# Shaping a minibinder for the ribosomal silencing factor RsfS

Our target is RsfS from a Nitrospinota bacterium: MKKDFTPDQKKQIYACYHALMDKKAEEVLVLDLRGISSVADFFVICHGGSQRQVQAISDNVEQAFRSGGVKDYRVEGRETGTWVLMDFHDIVVHVFYHTARAFYALENLWSDARTLEGREIQAWG

We start from this 74-residue helical minibinder: MSIKELLEELVRYRTPELAEELIKKIHEEAKKNKEPEFQKNAMELMPFAFAIKFGEPVDEEKVKKAEEIAEKVQ

In silico complex, binder last:
Amino acid sequence: MKKDFTPDQKKQIYACYHALMDKKAEEVLVLDLRGISSVADFFVICHGGSQRQVQAISDNVEQAFRSGGVKDYRVEGRETGTWVLMDFHDIVVHVFYHTARAFYALENLWSDARTLEGREIQAWG
Amino acid sequence: MSIKELLEELVRYRTPELAEELIKKIHEEAKKNKEPEFQKNAMELMPFAFAIKFGEPVDEEKVKKAEEIAEKVQ
């Protein structure tokens, strides 16, 4: 299960990861939640060093999913840039301002989830 | 205080200190509790607590969800 990805999953995760790296998102963590949680198939968690960078990362990610044909998604928190949540259905992306990420440590809720390696994701492109 | 009691207090008083206490309690419980329902509730409560802690607007949808969870948790 963990290493079996559909072509669509690979394409979406790669596009998301590339958009994050393009805007220099920090501490990118991609969690595989399949079989562990019904909230989503994957969580993507990262942070930026300023609220403006958080907004820029978020805008780039949204553009990537929109270009990939994802519709009717939800975005919360863009206005403040302290915690932007983007629900693209199977993939939920969390972009934090770095102090907000450190304080809440959202990923600790799924400490038993496996992470995807950035090098593997980049190979899908 | 329990997560239920902290959540009820937070809904009523909406102080940053209560929001911080709730988040700390959720983290403590998360070390022991891996039940999917707990994880789902925690995910829904964090935006509510976050908004209060950081002085952001707390919309009615978040308040309603927090109240619903408070009624159902132990």
């Amino acid at each position: 299960m963990k290493k079996d990805f559909t072509p669509d999953q690979k394409k979406q995760i790669y596009a998301c990861y590339h958009a994050l790296m393009d805007k220099k998102a920090e501490e990118v963590l991609v969690l595989d939640l399949r079989g562990i949680s019904s909230v989503a198939d994957f969580f993507v968690i990262c942070h930026g060093g300023s609220q403006r960078q958080v907004q820029a990362i978020s805008d780039n990610v949204e553009q990537a999913f929109r270009s990939g044909g994802v519709k009717d998604y939800r975005v919360e928190g863009r206005e403040t840039g302290t915690w932007v949540l983007m629900d693209f259905h199977d993939i939920v992306v969390h972009v934090f301002y770095h102090t907000a990420r450190a304080f809440y440590a959202l990923e600790n809720l799924w400490s038993d989830a496996r992470t995807l390696e950035g090098r593997e994701i980049q190979a899908w492109g | 205080m329990s997560i239920k009691e902290l959540l009820e207090e937070l809904v009523r008083y909406r102080t940053p200190e209560l929001a911080e206490e709730l988040i700390k309690k959720i983290h403590e419980e998360a070390k022991k509790n891996k039940e999917p329902e707990f994880q789902k509730n925690a995910m829904e409560l964090m935006p509510f607590a976050f908004a209060i802690k950081f002085g952001e607007p707390v919309d009615e949808e978040k308040v309603k969800k927090a109240e619903e969870i408070a009624e159902k948790v132990q």

The site on the target includes strands bearing hydrophobic Phe43, Trp83 and Leu85 and charged Arg74 and Glu76. Loops contribute Thr80, Thr82 and Tyr104, and helical segments add Phe103 and Leu109.

Nothing here is measured: every structure and every effect on binding is a model's prediction. We compare each variant with the parent sequence, meaning the best design so far.

## 1. M43L and E44R

With M43L and E44R, both in helix 3, the predicted interaction is greatly reinforced. Binder Glu44 has no steady partner, whereas Arg44 forms a salt bridge with target Glu76, despite the target's Arg74 nearby. Leu43 keeps target Phe43 but lets go of Trp110, and the binder shifts. The charge reversal plausibly helps, though we cannot separate the substitutions. Both carry forward.

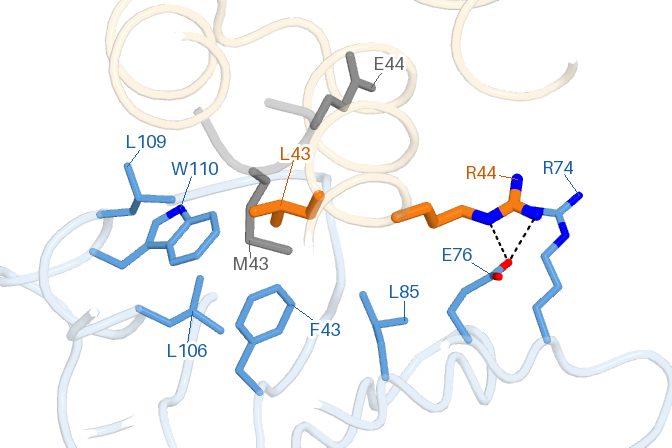
M43L and E44R near target Phe43, Arg74 and Glu76, with old side chains gray, new ones orange and target residues blue. Only one of the repeated predictions is pictured each time, with dashes for its possible hydrogen bonds; the text counts only contacts that most of the models share.

## 2. L43I and F54Y

The short version for L43I and F54Y: much worse predicted binding. In the parent sequence, Leu43 touches target Phe43, and Phe54 lies against target Thr82, Thr99, Ala100 and Phe103. An added hydroxyl may fit poorly there, but no reliable complex emerges to tell us.

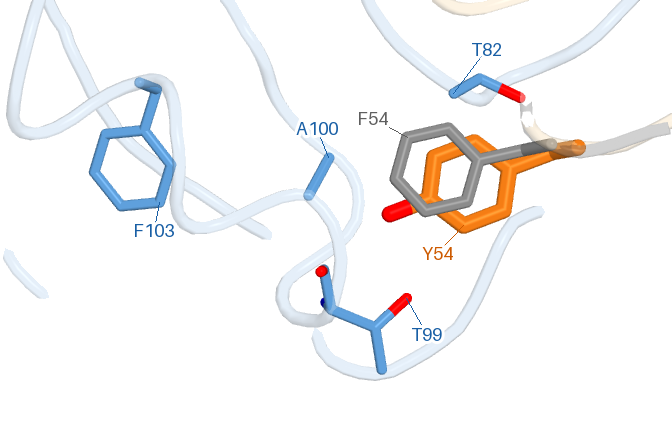
F54Y with target Thr82, Thr99, Ala100 and Phe103.

## 3. L43Y and R44G

The L43Y and R44G variant gives a large predicted affinity loss. Its placement is uncertain, so we can only infer why: glycine cannot pair with target Glu76 and may loosen helix 3, while tyrosine may crowd target Phe43.

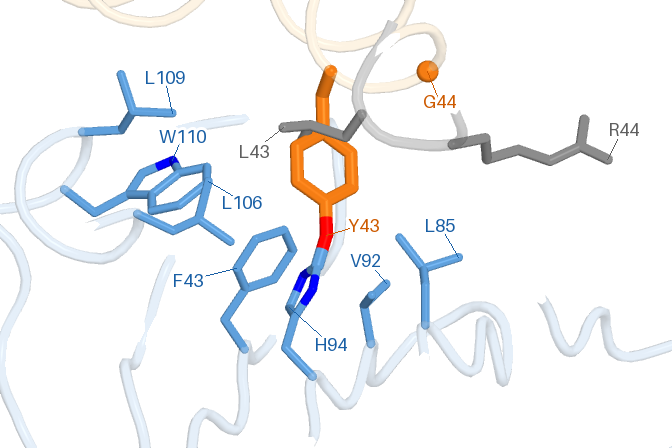
L43Y and R44G with target Phe43, Leu85 and His94.

## 4. F50E and I69L

Against the parent sequence, the F50E and I69L variant loses heavily on predicted affinity. Binder Phe50 nestles among target Thr82, Trp83, Ala100, Phe103 and Tyr104. Glutamate holds none of them, presumably because a charge suits this aromatic patch poorly, and the binder moves. In helix 4, Leu69 gives up only a glancing contact with target Glu76.

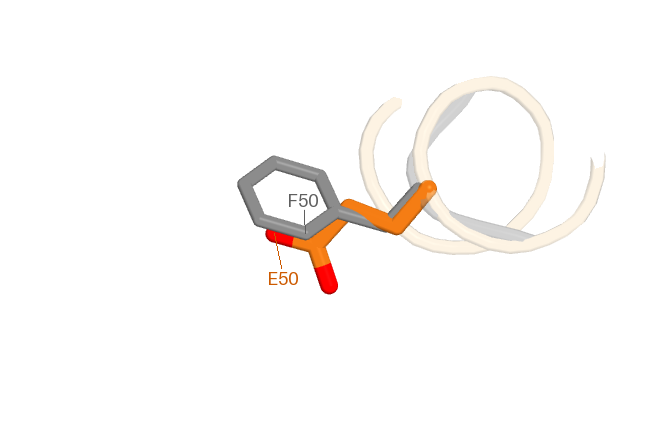
F50E, with the old binder laid onto the new pose and no target residue near enough to draw.

## 5. A51T and F54Q

Predicted binding with A51T and F54Q worsens sharply. Binder Ala51 normally rests against target Thr80, and glutamine removes the ring facing target Ala100 and Phe103. Lost hydrophobic packing is a reasonable guess, but we have no dependable structure.

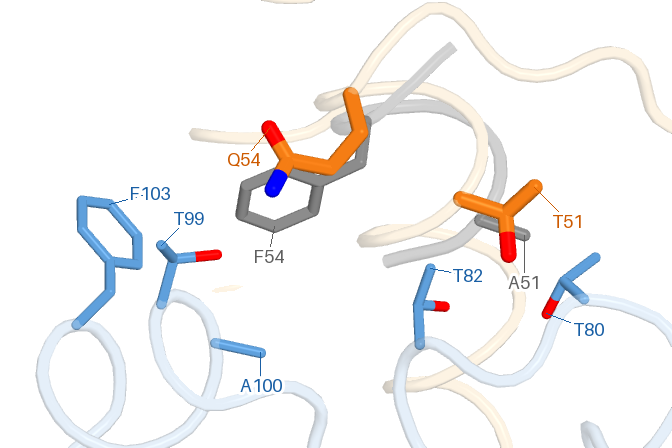
A51T and F54Q with target Thr80, Thr82 and Phe103.

## 6. P47M and F50T

The sequence containing P47M and F50T is expected to bind more loosely. Met47 keeps proline's contacts with target Glu76 and Trp83 and adds Leu85. Thr50 hydrogen-bonds to target Tyr104 but loses Thr82, Ala100 and Phe103. The additions apparently cannot replace a broad aromatic face.

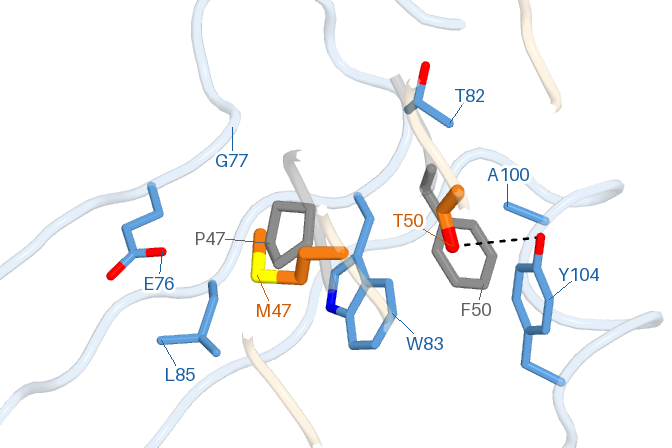
P47M and F50T with target Trp83, Leu85 and Tyr104.

## 7. P47M and F50L

Due to P47M and F50L, the modelled interaction is severely undermined. Met47 again reaches target Leu85, while Leu50 retains only target Trp83 and Phe103. Binder Lys65 also loses its salt bridge to target Glu76. Being hydrophobic seems insufficient at position 50.

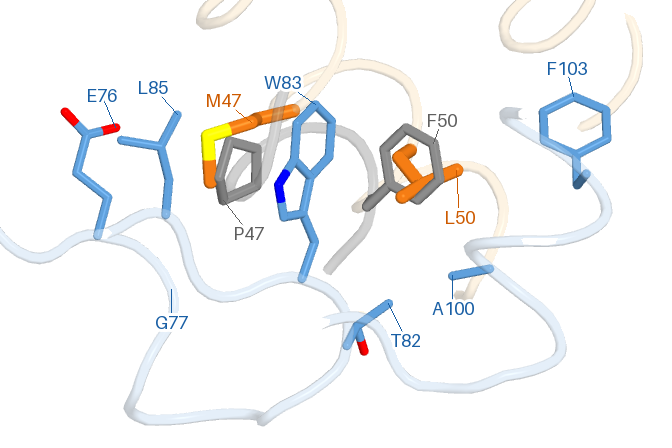
P47M and F50L with target Trp83, Leu85 and Phe103.

## 8. I23F and K65L

In brief, I23F and K65L are predicted to give far weaker binding. In the parent sequence, Ile23 of helix 2 touches target Phe103, and Lys65 of helix 4 bonds to target Glu76 and the Val75 backbone. Leucine's side chain can make neither bond, but without a trustworthy pose, either substitution could be responsible.

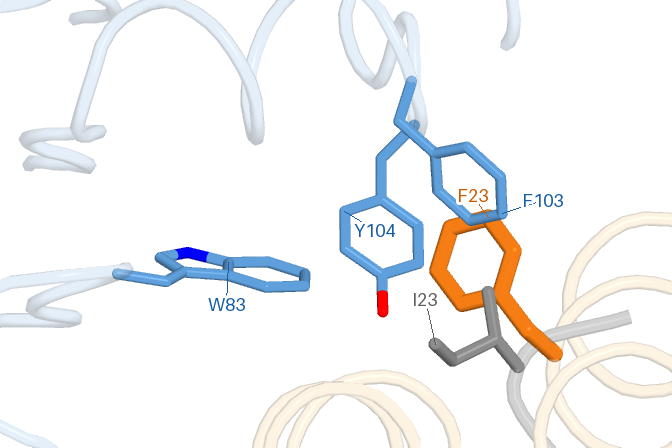
I23F with target Trp83, Phe103 and Tyr104.

## 9. R44F and M46F

The R44F and M46F variant brings a steep drop in predicted affinity. Phe44 spreads onto target Leu85 and Asp87 but forfeits the Glu76 salt bridge. Phe46 trades target Tyr104 for Leu109, and binder His27 loses its hydrogen bond to that tyrosine. The extra rings seem poor compensation for these polar links.

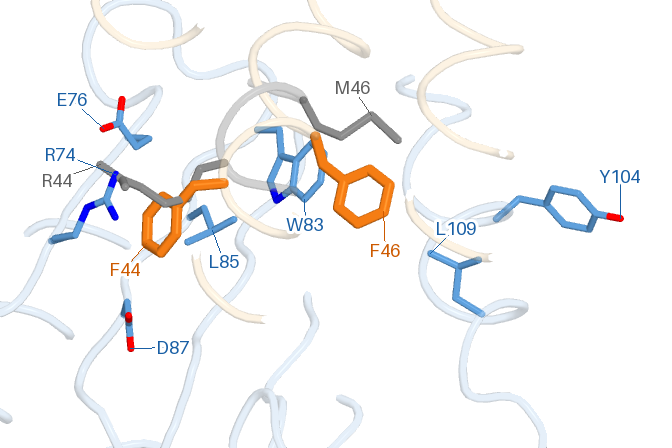
R44F and M46F with target Glu76, Trp83 and Leu109.

## 10. L43I and A51D

Against the parent sequence, the L43I and A51D variant wins on predicted affinity. Ile43 touches target Trp110 in place of Phe43. Asp51 keeps alanine's contact with target Thr80 and adds a hydrogen bond, as a carboxylate readily does with threonine. Either could supply the gain, and both carry forward. Since isoleucine is tolerated here, suspicion in variant 2 falls on F54Y.

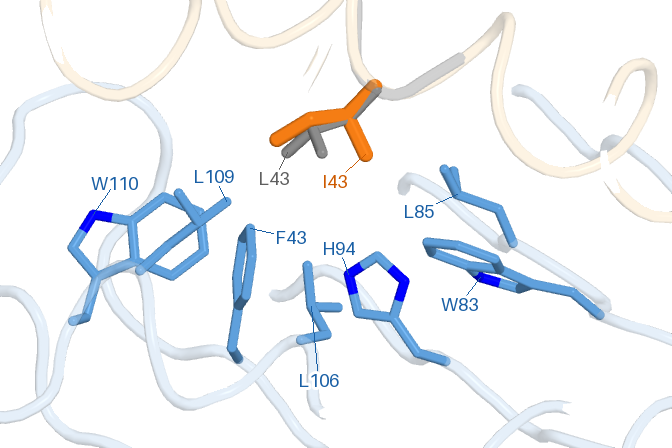
L43I with target Phe43, Leu106 and Trp110.

## 11. E20D and H27F

Computed binding with E20D and H27F, both in helix 2, worsens greatly. The shorter Asp20 no longer reaches target Phe103, which also slips away from binder Ile23 and Phe50. Phe27 meets target Ala105, Leu106 and Leu109 but cannot reproduce histidine's hydrogen bond to Tyr104. Both losses may matter.

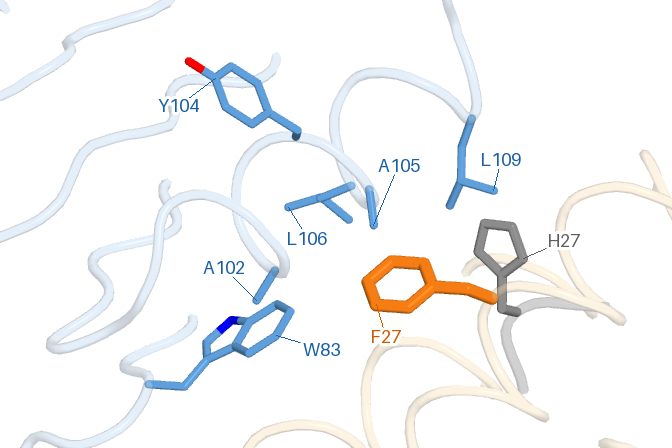
H27F with target Tyr104, Ala105, Leu106 and Leu109.

## 12. H27F and P47M

The sequence containing H27F and P47M is predicted to hold the target less tightly. Met47 gains target Leu85, but Phe27 again abandons target Tyr104. The binder shifts, and its Glu20 and Ile23 leave target Phe103. This strengthens the case for histidine's polar ring.

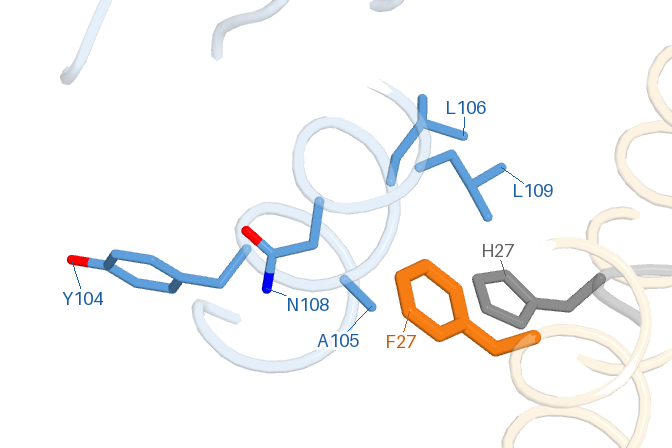
H27F with target Tyr104, Ala105, Asn108 and Leu109.

## 13. R44M and E56Q

Owing to R44M and E56Q, the computed interaction is weakened. Met44 lies along target Arg74, Glu76, Leu85 and Asp87 without a salt bridge. In a binder loop, Gln56 stays against target Thr80 but drops the hydrogen bond to Gln51. Either missing charge could explain the result.

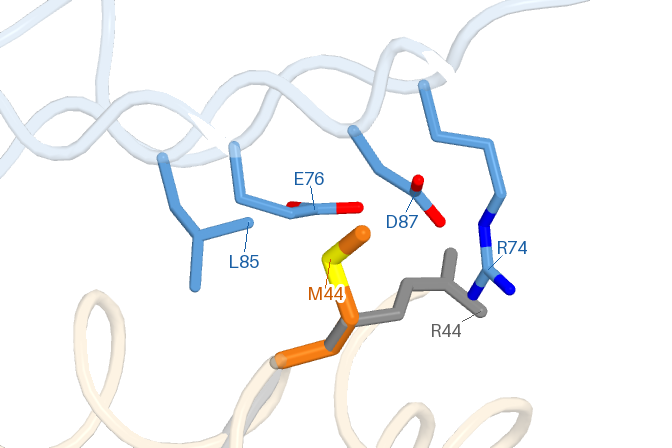
R44M with target Arg74, Glu76, Leu85 and Asp87.

## 14. P47M and F50T

The short version for P47M and F50T on the updated parent sequence: worse predicted binding. Met47 reaches target Leu85 and Thr50 hydrogen-bonds to target Tyr104, but the lost ring takes with it contacts to target Trp83, Ala100 and Phe103. Threonine again looks too small.

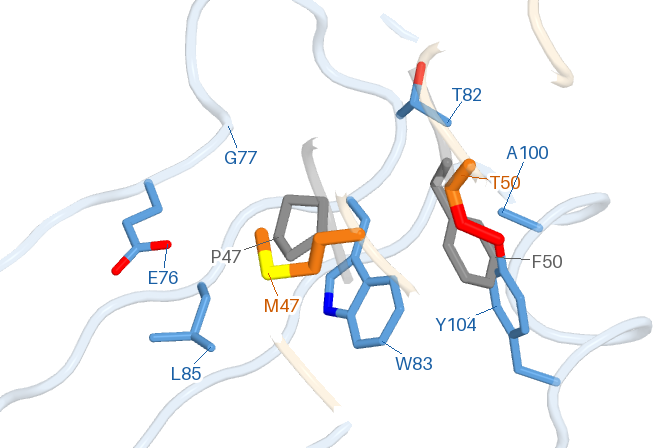
P47M and F50T with target Thr82, Leu85 and Tyr104.

## 15. E20M and F54M

The E20M and F54M variant shows a large predicted affinity loss. Met20 loses glutamate's contact with target Phe103, and Met54 keeps only target Thr82. A flexible chain apparently covers this surface less well than a flat ring, though position 20 may contribute too.

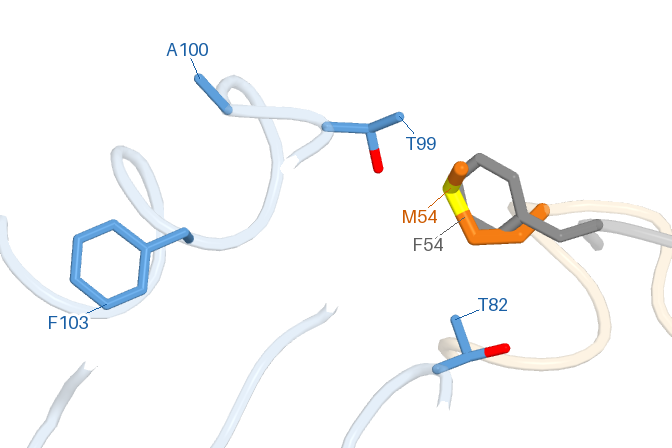
F54M with target Thr82, Thr99, Ala100 and Phe103.

## 16. K24Y and P47M

Against the parent sequence, the K24Y and P47M variant comes out ahead on predicted affinity. In helix 2, Lys24 has no lasting contact, whereas Tyr24 leans on target Phe103, an aromatic partner. Met47 adds target Leu85, this time with binder His27 and Phe50 intact. Its earlier companions may have masked a benefit, but no variant tests it alone. Both substitutions carry forward.

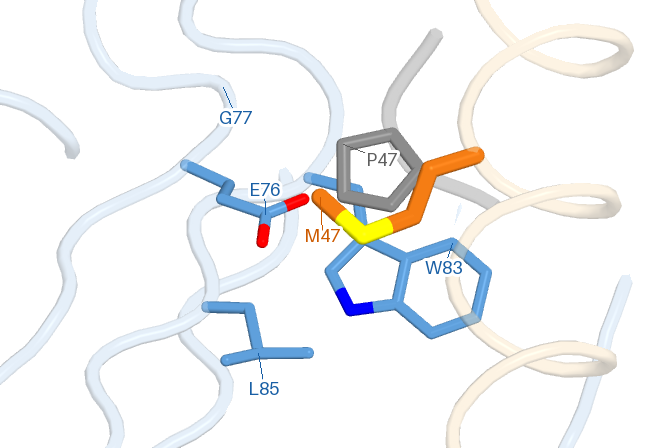
P47M with target Glu76, Trp83 and Leu85.

## 17. D51N and E56R

Predicted binding with D51N and E56R worsens markedly. In the parent sequence, Asp51 now only grazes target Thr80 and Thr82, while Glu56 touches target Thr80 and hydrogen-bonds to Gln51. Arginine might disrupt that bond, but the complex is too uncertain to show a cause.

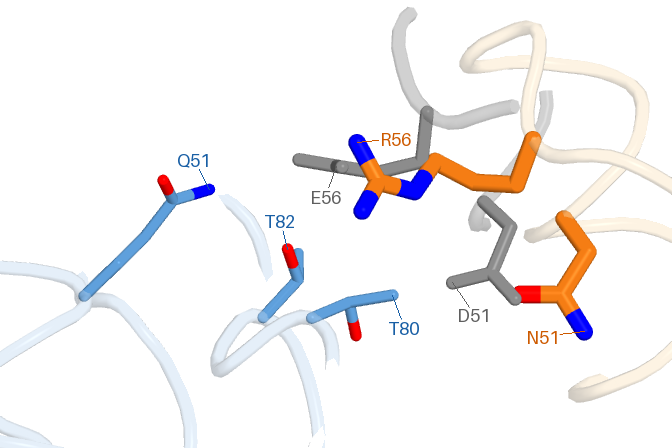
D51N and E56R with target Gln51, Thr80 and Thr82.

## What RsfS wants from a binder

The best design is variant 16, predicted to bind far better than the start. It carries K24Y, M43I, E44R, P47M and A51D: MSIKELLEELVRYRTPELAEELIYKIHEEAKKNKEPEFQKNAIRLMMFAFDIKFGEPVDEEKVKKAEEIAEKVQ

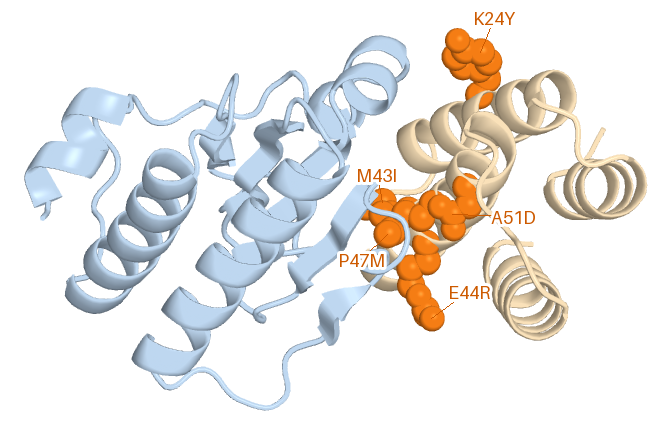
The final complex, with the target pale blue, the binder pale orange and side chains that differ from the start as orange spheres.

Because substitutions come in pairs, our lessons about single positions are inferences. The predictions favor a hydrophobic face on binder helix 3. Its Phe50 covers target Trp83, Phe103 and Tyr104, and its Phe54 covers target Thr82, Thr99 and Ala100. Aliphatic Ile43 and flexible Met46 and Met47 gather around target Trp83. From helix 2, Glu20, Ile23 and aromatic Tyr24 meet target Phe103.

Around that core, the predictions favor matched polar partners: binder Arg44 for target Glu76, binder His27 for target Tyr104, and acidic side chains at binder positions 51 and 56, near target Thr80 and Gln51. They argue against replacing either central phenylalanine, adding rings at binder positions 23, 43 or 46, and trading the polar links of binder His27, Arg44 or Lys65 for more hydrophobic surface.